User: Which surface of the target does this antibody Fv cover? The target is a Gp13 family phage protein from an unclassified Pseudomonas, possibly just one domain of it.

Target: MRLHKANYLHLYQAALNLAPSDREEMDRVKPGRCPIQVLTASSNDPTAKAVTDERGNVLAVGGTPGTCIWFVHTTHAEALSARDKLRLFWILRDYLKSLTGHLHVHAYTNIVSLANEKHIKLLNALGATWGGYKRAYDDTRFRQFYF

Starting design: VH: EVQLQESGPSLVKPSQTLSLTCSVTGDSITDEAWSWIRKFPGNKLEYMGYIENERNTKYHPSLKSRISITRDTSKNQYYLQLNSVTTEDTATYYCARFPLDYWGQGTSVTVSS VL: DIVLTQSPATLSVTPGDSVSLSCRASQSVSNVVHWYQQKSHESPRLLIKYASTLESGIPSRFSGSGSGTDFTLSINSVETEDFGMYFCQQGYTFSFTFGGGTKLEIK

The predicted pose of the binder on its target:
């Protein structure tokens, strides 16, 4: 299980196997988008990263363009054993610590839907702090988080 | 700028192995995935497969038993090997970057006795 | 495999005419259809990605539309350098597939 630079193929494969909670979140932000087009738009972003297993399956992709932080998981990540889910968490935590290890308040930010309980739990475990609430097109409420 | 150039034999005998090389400049082959495509007489295009690395290759199902795509990162090259060719494998072969935004010039291969 | 059917097979026009080329998929491919131009003795050139996004450096007289199964490439006021073959390609599902092509030729 390794973290490395994401290329077009990693982003394409993540879109094909996007976790249901992240697929739903994508629609909550803006409905009617093609996941393949949305994720592969980051193929030229130098901050884009992928986590893959030993067989080359994409577990997660994400990036930090400007002050934005984003990441999504795949069904391969959901199928991991509890031990391997912990390994994935440690990779994400260590990577986030490398970005924010110096004391700096609110270096990265994004929003998450209040309905996305798994992602909120993960953000808390990674040490996120929380800001105000935002509304989407359908009154779905989002909350700002910071790292 | 990314540039791709195919090289290899223009004539191969039936039952032999077709071996082609794609030389890449302007990009590291370790940073992307790389494809082979062929165009048959009559303008039919076929996507043959791609390689990202030695553990991540994908091949057209009709070719899976006889195709191999490999790479040499030290030479910044990747390769097509197609075993047991017949006259139906006569085509122009292209290398291209996934997702087919940069193409080589193409190399014409005839399979004939 | 997803079959892409292009029509017409040949389109004869005079420079300055506006034309539309059709590509139909045997099942939905969302908007993941790309268009290529291939002139004689040249390699394919990407024109349009994701049905409607113009590739950098491609003239604005080219445009694309469609989603699901029906896709159209349009050329507003054809120029002499536009004559050649045009292919659609679906990138939605492996094995990726190409249409049979439309030849754009001078009348």
């Amino acid at each position: 299980m390794r973290l490395h630079k994401a290329n077009y193929l990693h982003l394409y494969q993540a879109a094909l196997n996007l976790a249901p909670s992240d697929r739903e979140e994508m629609d909550r932000v803006k409905p009617g988008r093609c996941p393949i087009q949305v994720l592969t738009a980051s193929s030229n972003d130098p901050t884009a990263k992928a986590v893959t297993d030993e067989r080359g399956n994409v577990l997660a992709v994400g990036g930090t363009p400007g002050t934005c932080i984003w990441f999504v998981h795949t069904t391969h990540a959901e199928a991991l054993s509890a031990r391997d889910k912990l390994r994935l968490f440690w990779i994400l935590r260590d990577y986030l610590k490398s970005l924010t290890g110096h004391l700096h308040v609110h270096a990265y930010t994004n929003i998450v839907s209040l309905a996305n309980e798994k992602h909120i739990k993960l953000l808390n475990a990674l040490g996120a702090t929380w800001g105000g609430y935002k509304r989407a097109y359908d009154d779905t409420r989002f909350r700002q988080f910071y790292f | 700028e990314v540039q791709l150039q195919e090289s290899g034999p223009s004539l191969v005998k039936p039952s032999q192995t077709l071996s082609l090389t794609c030389s890449v400049t302007g990009d590291s082959i370790t940073d992307e995935a790389w494809s082979w495509i062929r165009k048959f007489p009559g303008n039919k295009l076929e996507y043959m497969g791609y390689i990202e690395n030695e553990r991540n290759t994908k091949y057209h199902p009709s070719l899976k038993s006889r195709i191999s795509i490999t790479r040499d990162t030290s030479k910044n090259q990747y390769y097509l090997q197609l075993n047991s060719v017949t006259t139906e494998d006569t085509a122009t072969y292209y290398c291209a970057r996934f997702p087919l935004d940069y193409w080589g010039q193409g190399t014409s291969v005839t399979v004939s006795s | 495999d997803i079959v892409l059917t292009q029509s017409p097979a040949t389109l004869s026009v005079t420079p300055g005419d506006s034309v539309s080329l059709s590509c139909r998929a045997s099942q939905s491919v969302s908007n993941v259809v790309h268009w290529y131009q291939q002139k004689s003795h040249e390699s394919p050139r990407l024109l349009i990605k994701y049905a409607s996004t113009l590739e950098s450096g491609i003239p604005s007289r080219f445009s694309g539309s469609g989603s699901g199964t029906d896709f159209t490439l349009s050329i507003n006021s054809v120029e002499t350098e536009d004559f050649g073959m045009y292919f659609c390609q679906q990138g939605y599902t492996f094995s990726f597939t190409f249409g049979g092509g439309t030849k754009l030729e001078i009348k």

Advisor: It covers a mostly helical patch, running from target N7 to Y12 and across I36, Q37 and T40, with the loop residue E54 at the edge. Numbering is sequential along each chain, not by an antibody scheme. Every structure and binding outcome here is a computed prediction, not a measurement.

User: The first step is light-chain Y92D, in CDR-L3. The tyrosine rests against target I36, and its backbone hydrogen-bonds to target Y12. What happens?

Advisor: The modelled interface deteriorates sharply, leaving no reliable binding pose. A short, negatively charged side chain probably suits the hydrophobic surroundings of I36 poorly.

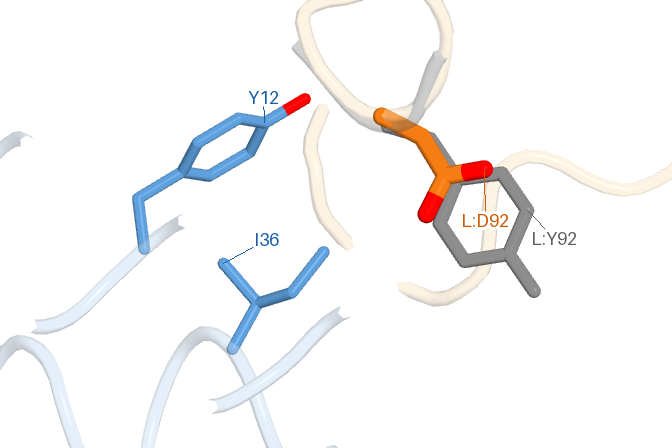
Light-chain Y92D beside target Y12 and I36, with the old side chain gray, the new one orange and target residues blue. These views use one predicted model apiece and draw its polar contacts as dashes; the text counts only contacts that most of the models share.

User: What about heavy-chain R55E? This CDR-H2 arginine hydrogen-bonds to the backbone of target E54.

Advisor: It is predicted to be harmless, with no gain, so the starting design remains the incumbent. The glutamate makes no lasting contact, and heavy-chain E52 lets go of target H10. Neighbors may compensate: heavy-chain N53 bonds to H10, heavy-chain E54 forms a salt bridge with target R2, and heavy-chain N56 bonds to the backbone of target R55.

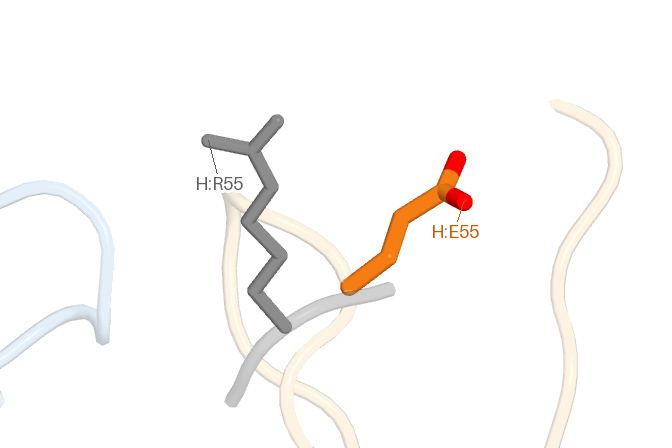
Heavy-chain R55E, with no target residue near enough to draw.

User: Heavy-chain A33, in CDR-H1, sits against target L9. How does A33K fare?

Advisor: The replacement is predicted to be very harmful, and no dependable pose emerges. A long, charged lysine likely cannot fit where a methyl group meets the leucine.

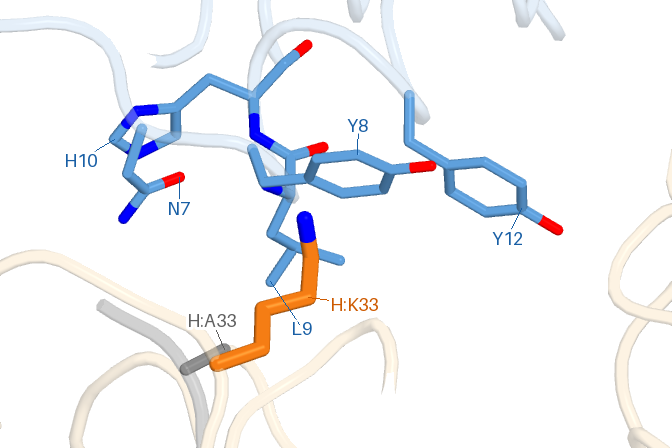
Heavy-chain A33K with target N7, Y8, L9, H10 and Y12.

User: And heavy-chain D31Q, where the aspartate only grazes target N7?

Advisor: The modelled interface is about as good as before, and the incumbent stays. Glutamine brushes target K5 and N7, while the backbone bond from light-chain Y92 to target Y12 disappears. This position seems too peripheral for the swap to matter.

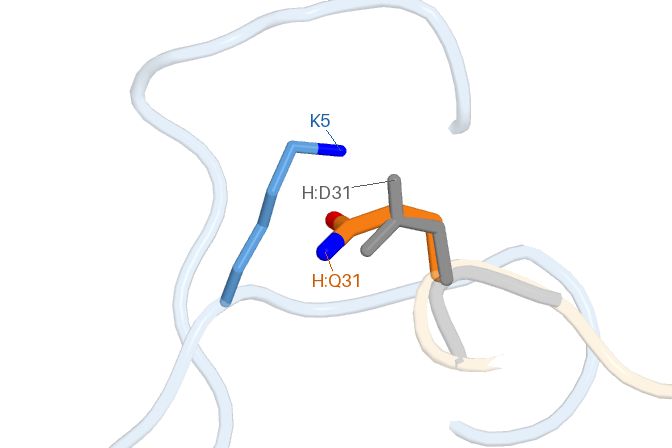
Heavy-chain D31Q near target K5.

User: Heavy-chain E52 hydrogen-bonds to target N7 and H10 and lies against L9 and H10. What does E52I do?

Advisor: This variant is predicted to bind far more weakly, with no trustworthy pose. Isoleucine could suit the leucine, but its side chain cannot form hydrogen bonds, which probably leaves N7 and H10 without a partner.

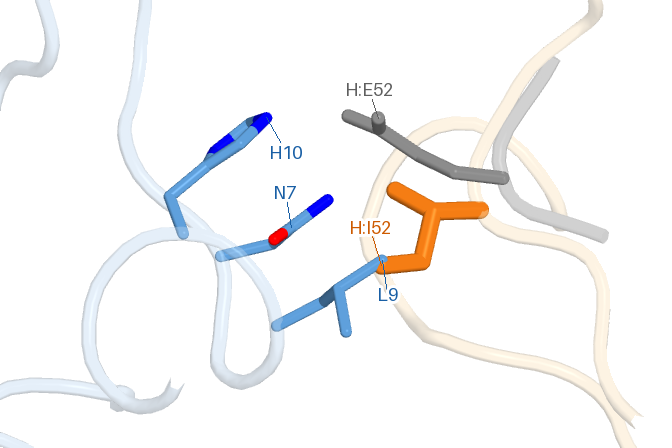
Heavy-chain E52I with target N7, L9 and H10.

User: Next is heavy-chain E32N+E52L. Position 52 has the contacts just described, and E32 lightly touches target N7 and Y8.

Advisor: The pair is predicted to be severely harmful, and the pose is uncertain. Losing the polar group at 52 could be enough, as with isoleucine, but the share due to E32N cannot be separated.

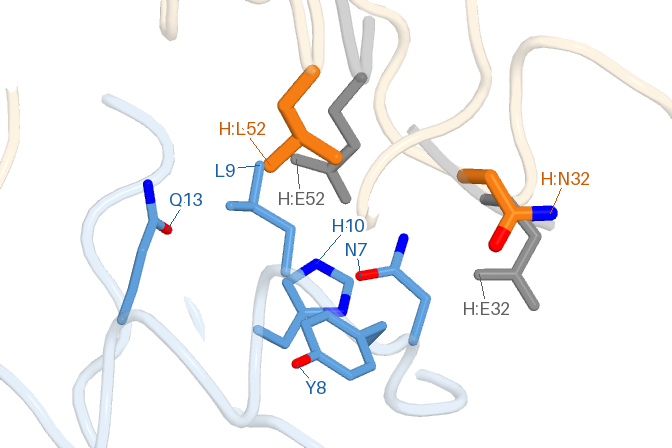
Heavy-chain E32N+E52L with target N7, Y8, L9, H10 and Q13.

User: What about heavy-chain D31R + light-chain Y92R? The aspartate skims target N7, while the tyrosine contacts I36 and bonds through its backbone to Y12.

Advisor: The modelled interface improves, and this becomes the incumbent. Heavy-chain R31 still only skims N7, and light-chain R92 keeps the backbone bond but loses the packing against I36. Elsewhere, heavy-chain E32 bonds to the backbone of target Y8, light-chain N31 settles against target C34, and light-chain T53 bonds to target Q37.

The benefit may come from this wider adjustment, and neither replacement can be credited alone. Position 92 evidently needs no ring here, so the trouble with aspartate more likely lies in its charge or shortness.

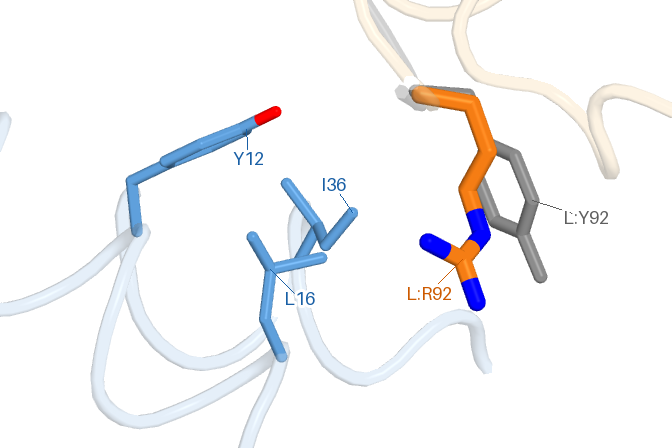
Light-chain Y92R with target Y12, L16 and I36.

User: Now light-chain Y50R+F96E. Y50, in CDR-L2, hydrogen-bonds to target Y8 and T40 and lies across I36 and Q37. F96 presses against target Y12.

Advisor: Much weaker binding is predicted, and no convincing pose remains. Putting charges in place of aromatic rings probably spoils hydrophobic packing, though either replacement could be responsible.

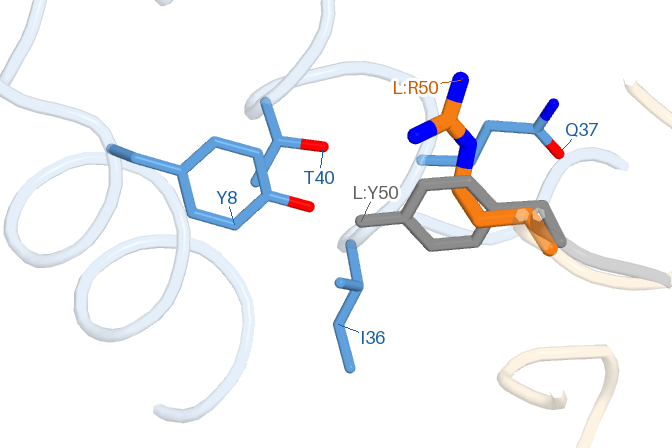
Light-chain Y50R with target Y8, I36, Q37 and T40.

User: How does light-chain F96H do alone, changing that ring against target Y12?

Advisor: It is predicted to be harmful. Histidine hydrogen-bonds to Y12 in place of the packing, and the contacts of light-chain N31 with target C34 and light-chain T53 with target Q37 vanish. The new bond apparently does not repay the loss of a larger, nonpolar ring.

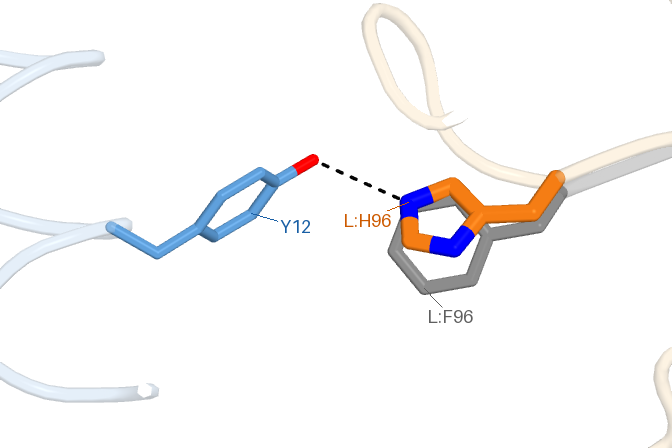
Light-chain F96H beside target Y12.

User: Consider light-chain N31T+T93I. N31, in CDR-L1, touches target C34 and hydrogen-bonds to Q37, while T93 just reaches target Y12.

Advisor: The modelled interface deteriorates. T31 only brushes C34 and Q37, I93 finds no stable contact, and light-chain R92 loses its backbone bond to Y12. The lost hydrogen bonds are a plausible cause, but the blame cannot be assigned to either replacement.

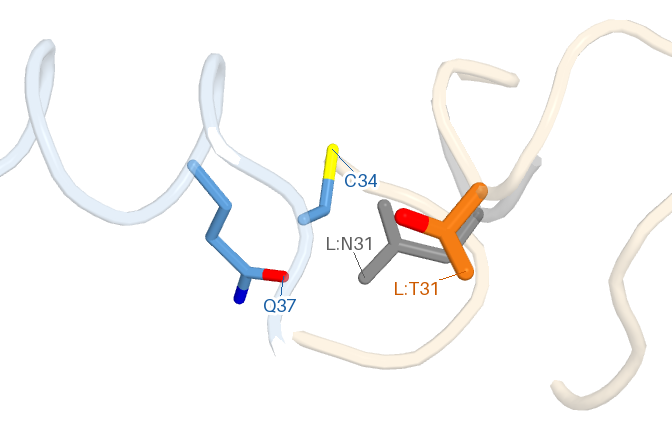
Light-chain N31T with target C34 and Q37.

User: In the incumbent, heavy-chain E32 bonds to the backbone of target Y8. What comes of E32S?

Advisor: Binding is predicted to be far weaker, with no credible pose. Serine is probably too short to reach that backbone, and it lacks the charge. This suggests that shortening the same residue to asparagine may also have cost something earlier.

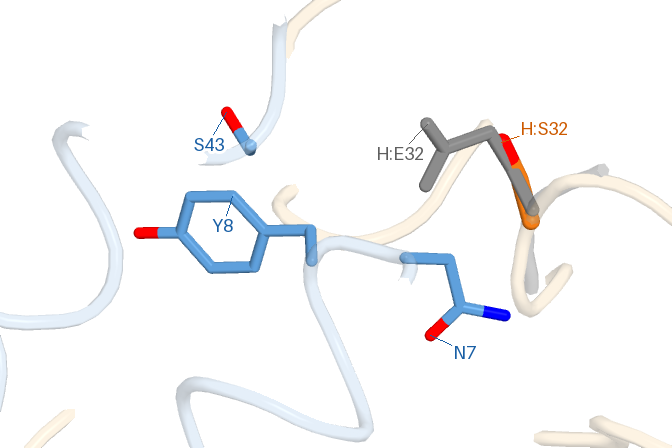
Heavy-chain E32S with target N7, Y8 and S43.

User: Light-chain Y50F removes the hydroxyl from the tyrosine that bonds to target Y8 and T40 and covers I36 and Q37. What is the result?

Advisor: It is predicted to be helpful and joins the incumbent. Phenylalanine keeps the packing on I36 and Q37 without the hydrogen bonds. The ring seems to be what counts, and the hydroxyl's bonds may not repay the cost of taking it out of water.

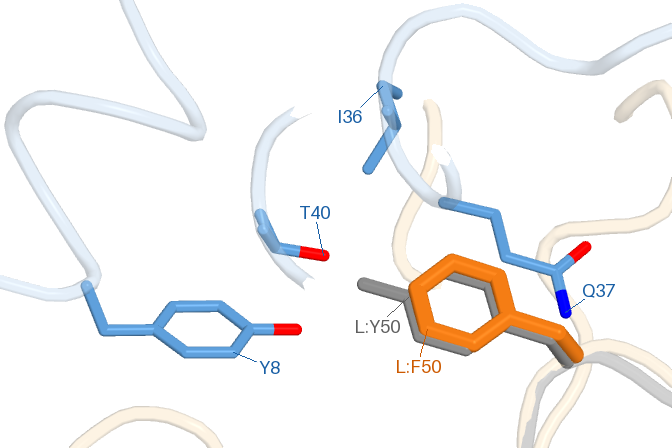
Light-chain Y50F with target Y8, I36, Q37 and T40.

User: Light-chain F94 has no consistent contact with the target. What does F94L change?

Advisor: The design is predicted to bind more tightly, making it the new incumbent. Leucine nestles against target Y12, perhaps fitting where the bulkier ring cannot. Heavy-chain Y50 now bonds to target Q13, and heavy-chain R55 again bonds to the backbone of target E54. Heavy-chain R31 also sheds a like-charge encounter with target K5, although light-chain T53 loses its bond to Q37.

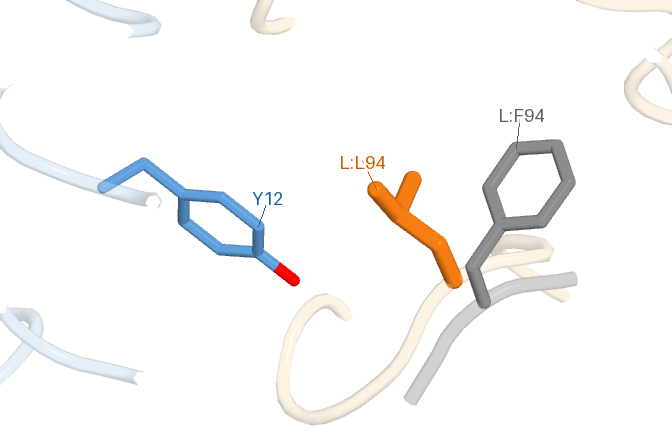
Light-chain F94L beside target Y12.

User: And heavy-chain F98G? This CDR-H3 ring lies against target Y8, L9 and Y12.

Advisor: The modelled interface deteriorates badly. Glycine hardly reaches Y8. Heavy-chain E32 gains packing with target N7 and Y8 and a bond to the L9 backbone, but these apparently cannot replace the ring at the hydrophobic center.

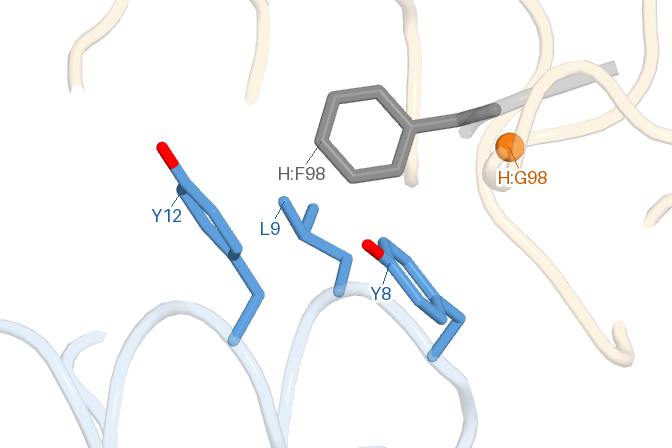
Heavy-chain F98G with target Y8, L9 and Y12.

User: What about light-chain N31S, where the asparagine hydrogen-bonds to target Q37?

Advisor: The replacement is predicted to be harmless but no better, so it is not kept. Serine preserves the bond to Q37, which likely explains the tolerance, while heavy-chain R55 loses its bond to target E54.

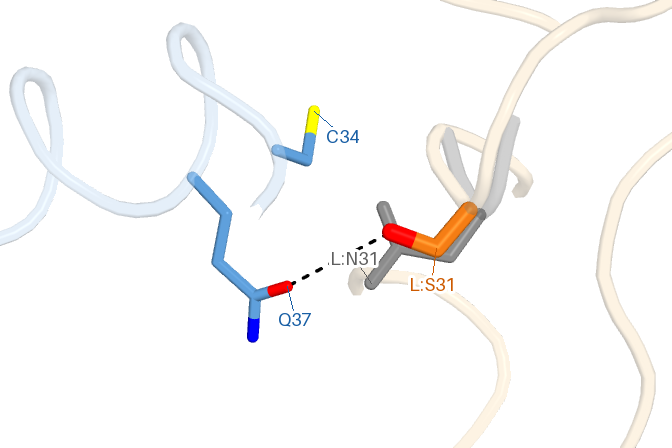
Light-chain N31S with target C34 and Q37.

User: How does heavy-chain R55K fare, given the arginine's bond to the backbone of target E54?

Advisor: Predicted binding is essentially unchanged, and the incumbent stands. Lysine only grazes target E54 and R55. Together with the glutamate result, this suggests that the bond is dispensable.

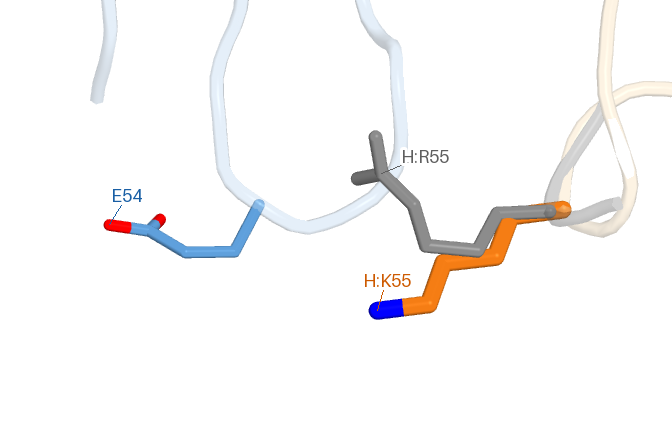
Heavy-chain R55K near target E54.

User: Which design is best overall?

Advisor: It is the one carrying heavy-chain D31R and light-chain Y50F+Y92R+F94L. It is predicted to bind far more tightly than the start, with a confidently modelled interface.

Final design: VH: EVQLQESGPSLVKPSQTLSLTCSVTGDSITREAWSWIRKFPGNKLEYMGYIENERNTKYHPSLKSRISITRDTSKNQYYLQLNSVTTEDTATYYCARFPLDYWGQGTSVTVSS VL: DIVLTQSPATLSVTPGDSVSLSCRASQSVSNVVHWYQQKSHESPRLLIKFASTLESGIPSRFSGSGSGTDFTLSINSVETEDFGMYFCQQGRTLSFTFGGGTKLEIK

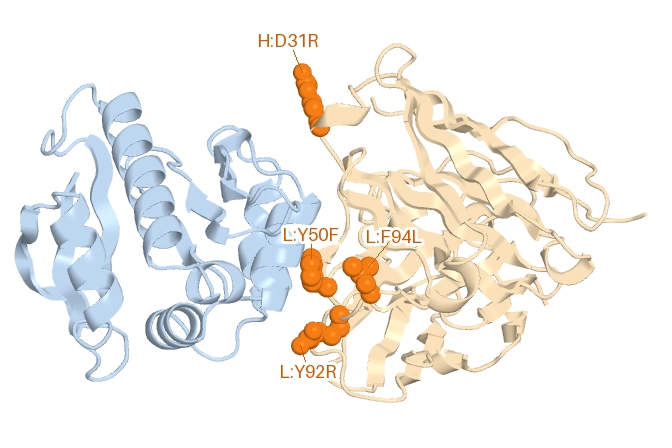
The whole final complex, with the target pale blue, the binder pale orange and side chains that differ from the start as orange spheres.

User: What does this target want from a binder?

Advisor: The predictions favor nonpolar cover for target Y8, L9 and Y12: an aromatic ring at heavy-chain 98, a small residue at heavy-chain 33, phenylalanine at light-chain 96 and leucine at light-chain 94. Heavy-chain Y50 and P99 and light-chain V32 add packing, though none is varied here. Over target I36 and Q37, phenylalanine is preferred to tyrosine at light-chain 50.

Around that core, they favor glutamate at heavy-chain 52 for target N7 and H10, glutamate at heavy-chain 32 for the Y8 backbone, and asparagine or serine at light-chain 31 for Q37. Heavy-chain 31 and 55 appear tolerant, and the arginines at heavy-chain 31 and light-chain 92 are supported only as a pair.

The changes to avoid are charges in the packed core, aspartate at light-chain 92, a hydrophobic residue at heavy-chain 52, shortening heavy-chain 32 or 98, and trading the packing of light-chain F96 for a hydrogen bond.